The binder covers a surface of the zinc-binding domain of primase-helicase that runs from a pair of strands and the turn between them across to a neighbouring helix. This surface offers exposed backbone, a tryptophan and a patch of aliphatic side chains, with charged residues around the rim.

Target sequence: MKPMMGSNGLLECHKCGSLDVYACVKGSAWIIECNDCGKKGGEYLRLCTAVRSWNTRGGQLYTVEDYKHDALERKHGL

Starting design, a 77-residue minibinder: GSSSSSGGLSAAAYATADSIAKDHRKVVEEVKKKKKEGKIDEAKKIIERFVKEANKRLKEAGISFANIKFEDFKDVL

The predicted pose of the binder on its target:
Amino acid sequence: MKPMMGSNGLLECHKCGSLDVYACVKGSAWIIECNDCGKKGGEYLRLCTAVRSWNTRGGQLYTVEDYKHDALERKHGL
Amino acid sequence: GSSSSSGGLSAAAYATADSIAKDHRKVVEEVKKKKKEGKIDEAKKIIERFVKEANKRLKEAGISFANIKFEDFKDVL
């Protein structure tokens, strides 16, 4: 199943499905964290890497552009 | 071509985030120094100044999903 992406460009938490997901800094590394269940992504020196890692599911990277296209398909097919 | 990267942010926005993480490391070192000198109030003020400035820079860069918190420094106080 394709995960849902929040308006902030971060995928739903893979543990609980929450869109309440945010980035923070800990010890000079960026971490994406779910505000609802506390699930954490990996620690990365670069925010872009942290976001890419969080938005990768099953080896597939999901981007904002993917969801722009998906919104158009949803309009037509759903 | 696509100008978007992961999360819908520009490369310039991510460069700002990179700079903030680098500054966070420096702040941790300064906080440790002040703590060693017994100047806990000064250490807290350094953290507060950094948190305020970092969040301002994140907002200006359009990184709305990022938030630096005073609580993130509790391990170094």

All structures and binding effects described here are model predictions, and none is an experimental finding.

In the starting design, the binder's first helix lays Y14 against target L47, C48 and V51, and gathers A17, I20 and A21 around target W30. Binder D18 forms a salt bridge with target R46, while binder H24 reaches the turn between the strands. A later binder loop hydrogen-bonds to the backbone of target A23 through the backbones of F65 and N67. Each mutant is made from, and compared with, the best design so far, called the parent. Edits always refer to binder positions.

The model places I68->V level with the parent. This loop isoleucine rests against target V25, and valine, one carbon shorter, only grazes it. The closer contact seems to contribute little. The starting design remains the parent.

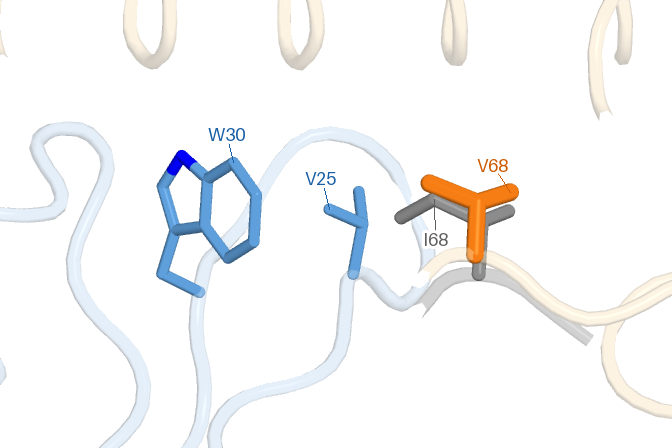
Binder edit I68->V beside target V25 and W30, with the old side chain in gray, the new one in orange and target residues in blue. The close-ups each come from a single predicted structure, whose polar contacts are dashed; the discussion ignores those that don't recur across predictions.

Relative to the parent, I20->T is predicted to bind about the same. I20, in the first helix, leans on target W30, whereas the smaller, more polar threonine finds no lasting partner. Binder A17 also loses its backbone hydrogen bond to that tryptophan and binder A66 its contact with it, while binder N67 picks up target Y22. Either these W30 contacts are individually modest or the new contact offsets them. The edit is not kept.

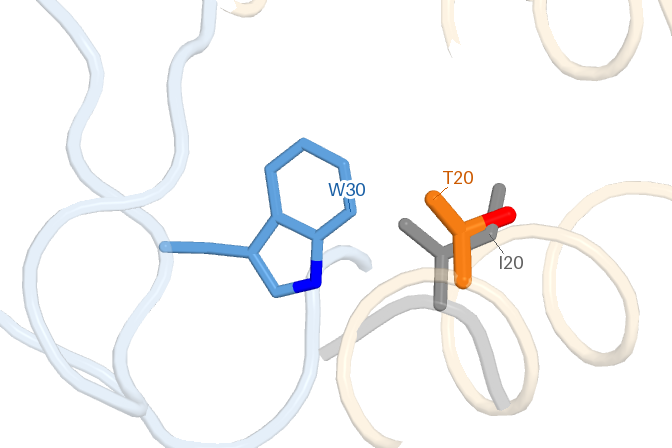
Binder edit I20->T beside target W30.

The next mutant carries A17->L and is computed to bind far more weakly than the parent. A17 sits on the first helix against target W30 and L47, close enough for its backbone to hydrogen-bond to the tryptophan. The model cannot place the mutant reliably, so there are no new contacts to inspect. A plausible reading is that the space fits a methyl group and leucine keeps the helix from seating. Alanine stays.

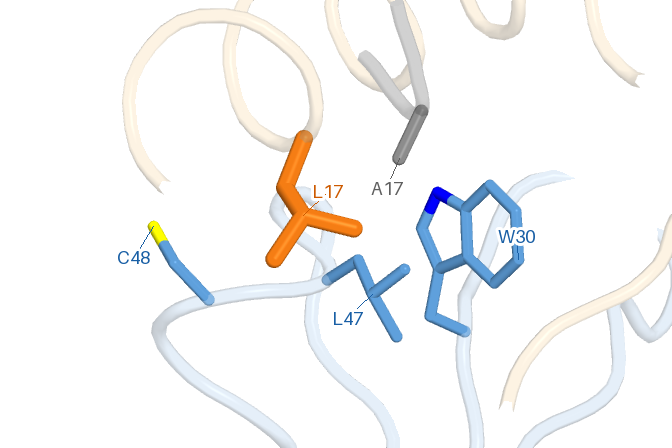
Binder edit A17->L with target W30, L47 and C48.

With F65->M + N67->R, the binder is expected to bind more tightly than the parent. Both positions lie in the loop that runs along the target strand, and both keep their backbone hydrogen bonds to target A23. Methionine touches target N8, L10, L47 and V51 as phenylalanine does, though it no longer presses against A23. Arginine adds a salt bridge to target D20 and lies against target Y22. Elsewhere, binder H24 gains target K26, binder I63 leaves target L47, and binder A17 loses its hydrogen bond to target W30. A flexible methionine may fit the hydrophobic patch better, or the longer side chain at 67 may add useful contact, but this mutant cannot separate the two. It becomes the parent with both edits.

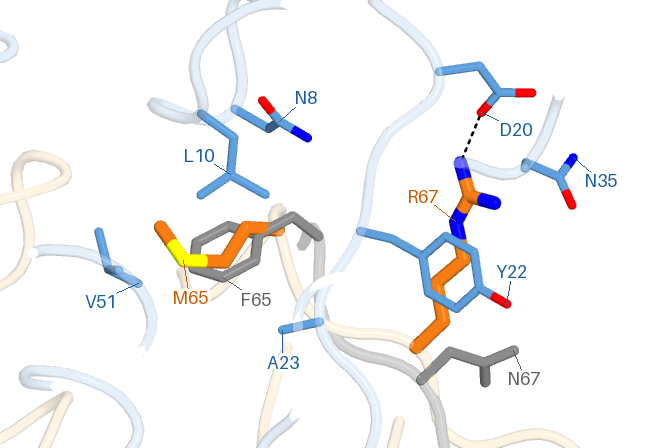
Binder edits F65->M + N67->R with target residues including N8, L10, D20, Y22, A23 and V51.

On trying R67->Y, modelled binding holds steady against the parent. Tyrosine preserves the contact with target Y22 and the backbone pairing with target A23, but gives up the salt bridge to target D20. This suggests that the charge pair is dispensable, as often happens where water competes for both partners. The parent keeps R67.

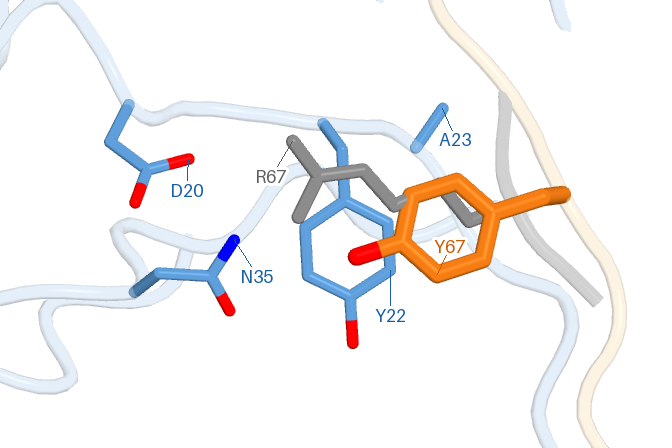
Binder edit R67->Y with target D20, Y22, A23 and N35.

The prediction for R67->M puts it on a par with the parent. Methionine also drops the bridge to target D20 while holding on to target Y22 and A23. Three quite different side chains now perform alike, which points to their shared features, backbone pairing and some nonpolar surface against the target's ring, as the useful ones. The parent is unchanged.

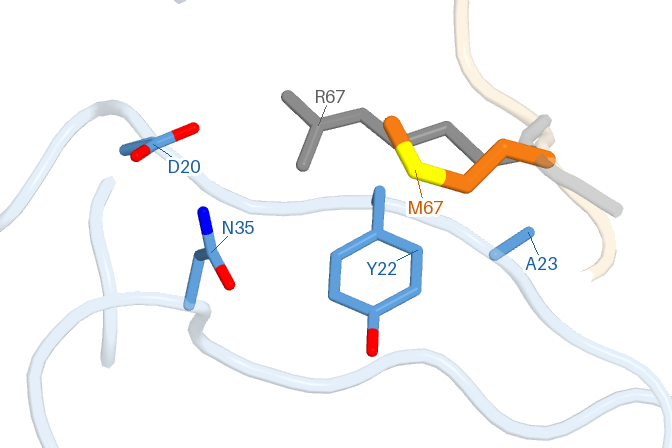
Binder edit R67->M with target D20, Y22, A23 and N35.

Compared with the parent, A21->L probably binds about the same, according to the model. Alanine at this first-helix position touches target W30, while leucine reaches target V25, S28, A29 and L45 instead. Binder I68 gains the tryptophan, but binder H24 slips from target K26 and G27, and binder M65 from target L47. Unlike position 17, this site has room for leucine, although the gains and losses appear to cancel. The edit is set aside.

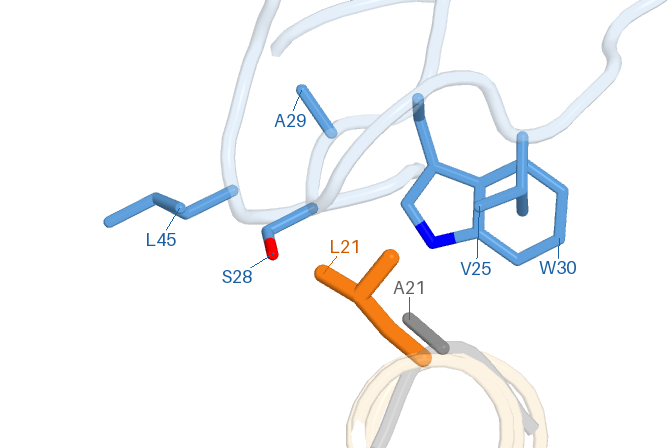
Binder edit A21->L with target V25, S28, A29, W30 and L45.

The mutant with G7->L + H24->F is predicted to bind more weakly than the parent. G7, in the binder's opening loop, only skims the target, and leucine there settles on target V51. Binder S6 gains contact with target T63 and a backbone hydrogen bond to target V64. At position 24, phenylalanine stays against target V25 and G27 but loses target K26 and cannot make histidine's hydrogen bond to the G27 backbone. Meanwhile, binder Y14 and M65 both lose target L47, and M65 loses target V51 as well. Leucine may be displacing a better arrangement on the hydrophobic patch, or the change at the turn may be costly. Neither edit is isolated, and neither is kept.

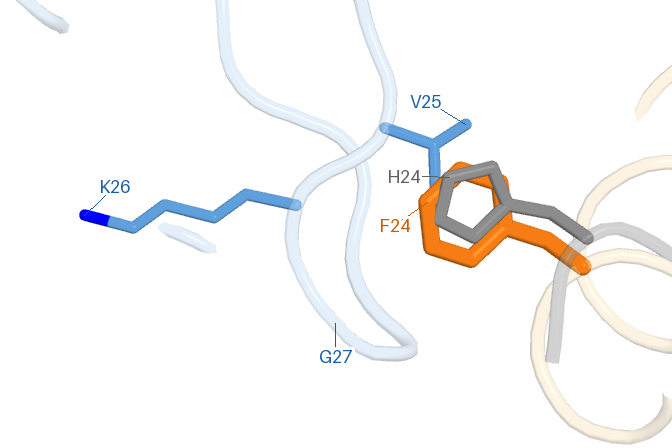
Binder edit H24->F with target V25, K26 and G27.

With D18->E + H24->I, the binder is expected to bind about as tightly as the parent. Both sit in the first helix. Glutamate maintains the salt bridge to target R46, and its longer chain also lies along the arginine. Isoleucine keeps target V25 and trades target K26 and G27, including the hydrogen bond, for target S28. Binder D72 also comes to touch target V25. The histidine's hydrogen bond therefore looks replaceable, although one edit could be masking the other. The pair is not carried forward.

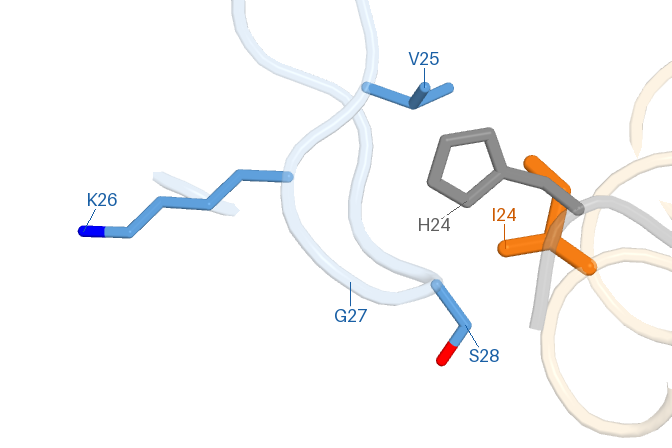
Binder edit H24->I with target V25, K26, G27 and S28.

When S6->I is tried, predicted binding rises above that of the parent. Serine in the opening loop meets target R52, and isoleucine keeps that contact while extending to target V51. A branched hydrocarbon suits both the valine and the aliphatic stem of the arginine, so the gain probably comes from covering more nonpolar surface on the target helix. This mutant becomes the parent.

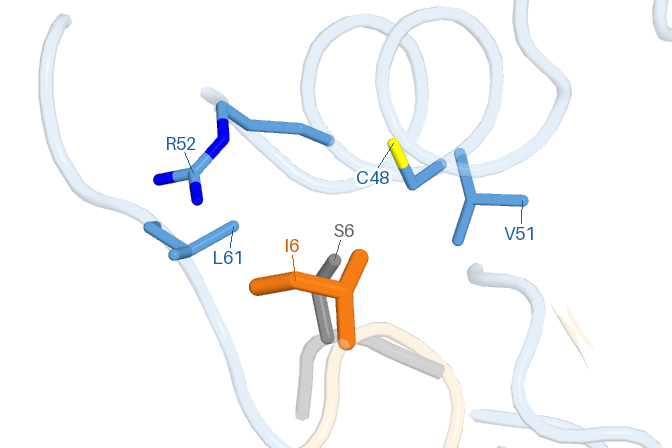
Binder edit S6->I with target C48, V51, R52 and L61.

The model ranks K32->R level with the parent. Neither side chain at this first-helix position makes lasting contact with the target, and the positive charge is conserved. Binder H24 loses its contact and hydrogen bond with target G27 at no apparent cost, another sign that this interaction is minor. K32 stays.

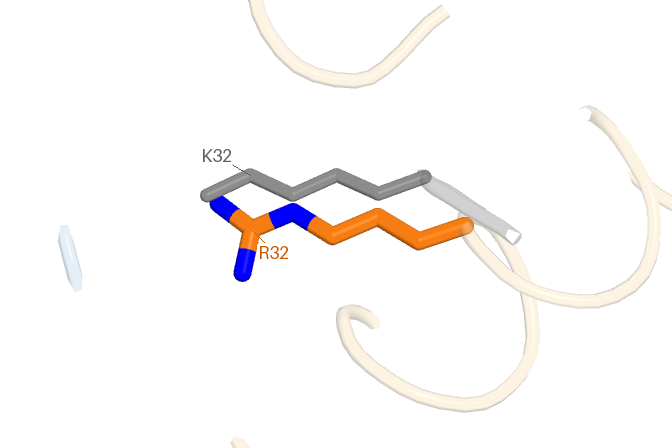
Binder edit K32->R, with no target residue near enough to be drawn.

Relative to the parent, Y14->S is predicted to bind worse. The tyrosine projects from the first helix onto target L47 and C48, whereas serine only brushes target R46 and C48. Binder L9 moves onto the vacated residues and binder I20 gains target W30, but binder I6 loses target V51 and binder M65 loses target L47. The ring appears both to cover the patch and to support its neighbours' contacts. The edit is discarded.

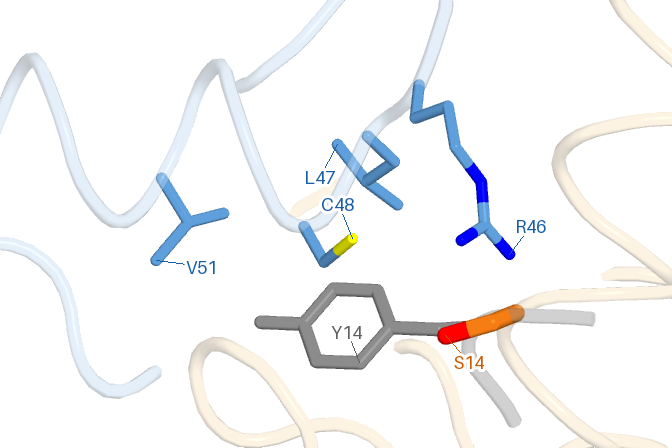
Binder edit Y14->S with target R46, L47, C48 and V51.

The next mutant, Y14->T, is computed to bind more weakly than the parent. Threonine gives up target L47 and C48 for a glancing contact with target R46. Binder L9 again takes up target L47 and binder I6 again loses target V51, while binder H24 lets go of target G27. One more methyl group than serine seems too little to replace an aromatic ring, and Y14 is retained.

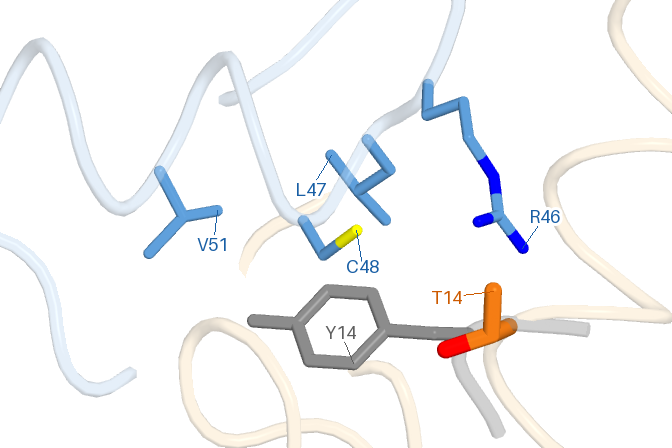
Binder edit Y14->T with target R46, L47, C48 and V51.

With R67->V, the binder is expected to bind more tightly than the parent. Valine forgoes the salt bridge to target D20 and keeps both the contact with target Y22 and the backbone pairing with target A23. Nearby, binder A66 gains target A23, binder K69 gains target Y22, and binder D72 comes to rest against target K26. Removing the charge is unlikely to be the whole reason, since tyrosine and methionine do so without benefit. Beta-branched valine favors an extended backbone and may help the whole segment lie along the target strand. This mutant becomes the parent.

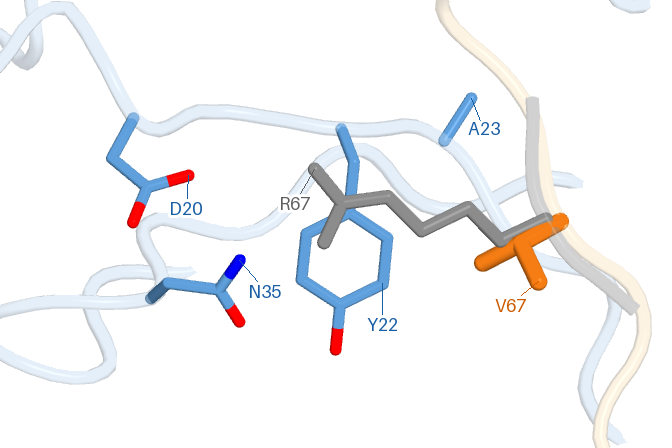
Binder edit R67->V with target D20, Y22, A23 and N35.

On trying Y14->L, modelled binding drops far below that of the parent. Leucine holds target C48 but not L47, which binder M65 also loses and binder L9 picks up. Farther away, binder D72 loses its contact and salt bridge with target K26. Hydrophobicity alone seems insufficient at position 14, and all three replacements are consistent with a need for tyrosine's reach and flat face. The contacts do not clearly explain why this loss is so much larger, and the parent differs from that of the serine and threonine mutants. Tyrosine stays.

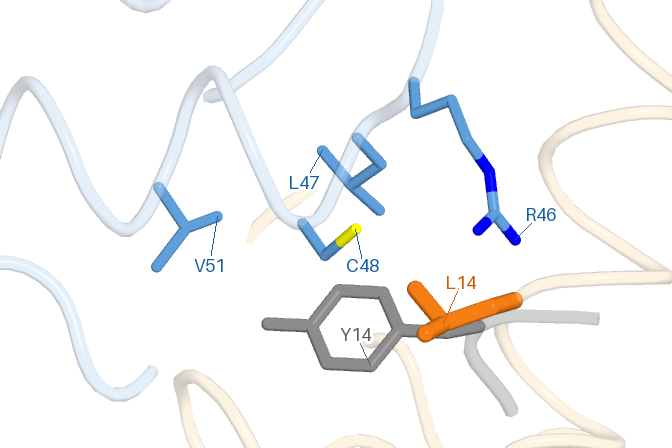
Binder edit Y14->L with target R46, L47, C48 and V51.

The prediction for D72->W places it below the parent. Aspartate, in the binder's third helix, pairs with target K26, and tryptophan abandons that lysine for target C24 and V25. Binder V67 loses both target Y22 and its backbone hydrogen bond to target A23. Binder D18 exchanges its salt bridge with target R46 for simple contact and a hydrogen bond to the backbone of target L47, while binder A17 gains target W30. The bulky ring probably shifts the binder enough that the new contacts cannot repay the lost charge pairs and backbone pairing. The edit is not kept.

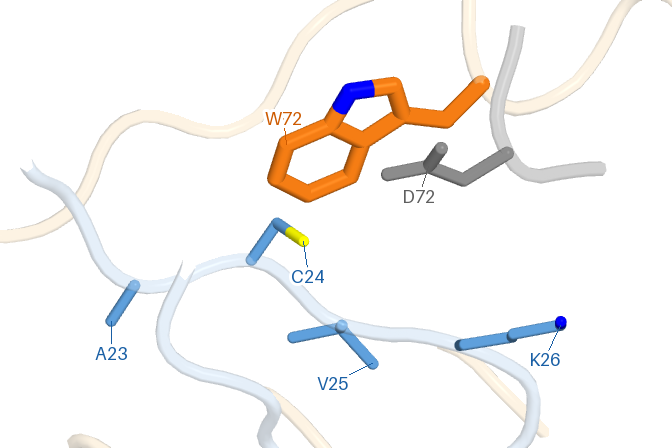
Binder edit D72->W with target A23, C24, V25 and K26.

The best design overall differs from the start by S6->I + F65->M + N67->V, with position 67 passing through arginine. It is predicted to bind far better than the starting design, and its interface is modelled with confidence.

Final sequence: GSSSSIGGLSAAAYATADSIAKDHRKVVEEVKKKKKEGKIDEAKKIIERFVKEANKRLKEAGISMAVIKFEDFKDVL

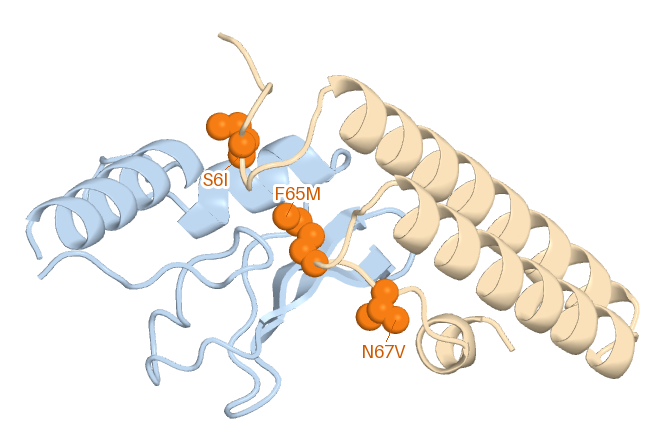
The whole final complex, with the target in pale blue, the binder in pale orange and the side chains that differ from the start as orange spheres.

Against this target, the predictions favor nonpolar cover over the helix that carries L47, C48, V51 and R52. On the binder, that means tyrosine at 14, a small alanine at 17 and a branched hydrophobic residue such as isoleucine at 6. Methionine at 65 fits the same patch, though its own contribution is not isolated. Along the target strand, they favor backbone hydrogen bonds from binder positions 65 and 67 to target A23, with valine at 67 against target Y22 and no need for a salt bridge to target D20. Acidic side chains at binder 18 and 72 complement target R46 and K26. Binder positions 20, 21, 32 and 68 tolerate the substitutions tried, without gain. The predictions argue against replacing the ring at 14 with a small polar or aliphatic side chain, adding bulk at 17, putting tryptophan in place of the acid at 72, and combining leucine at 7 with phenylalanine at 24.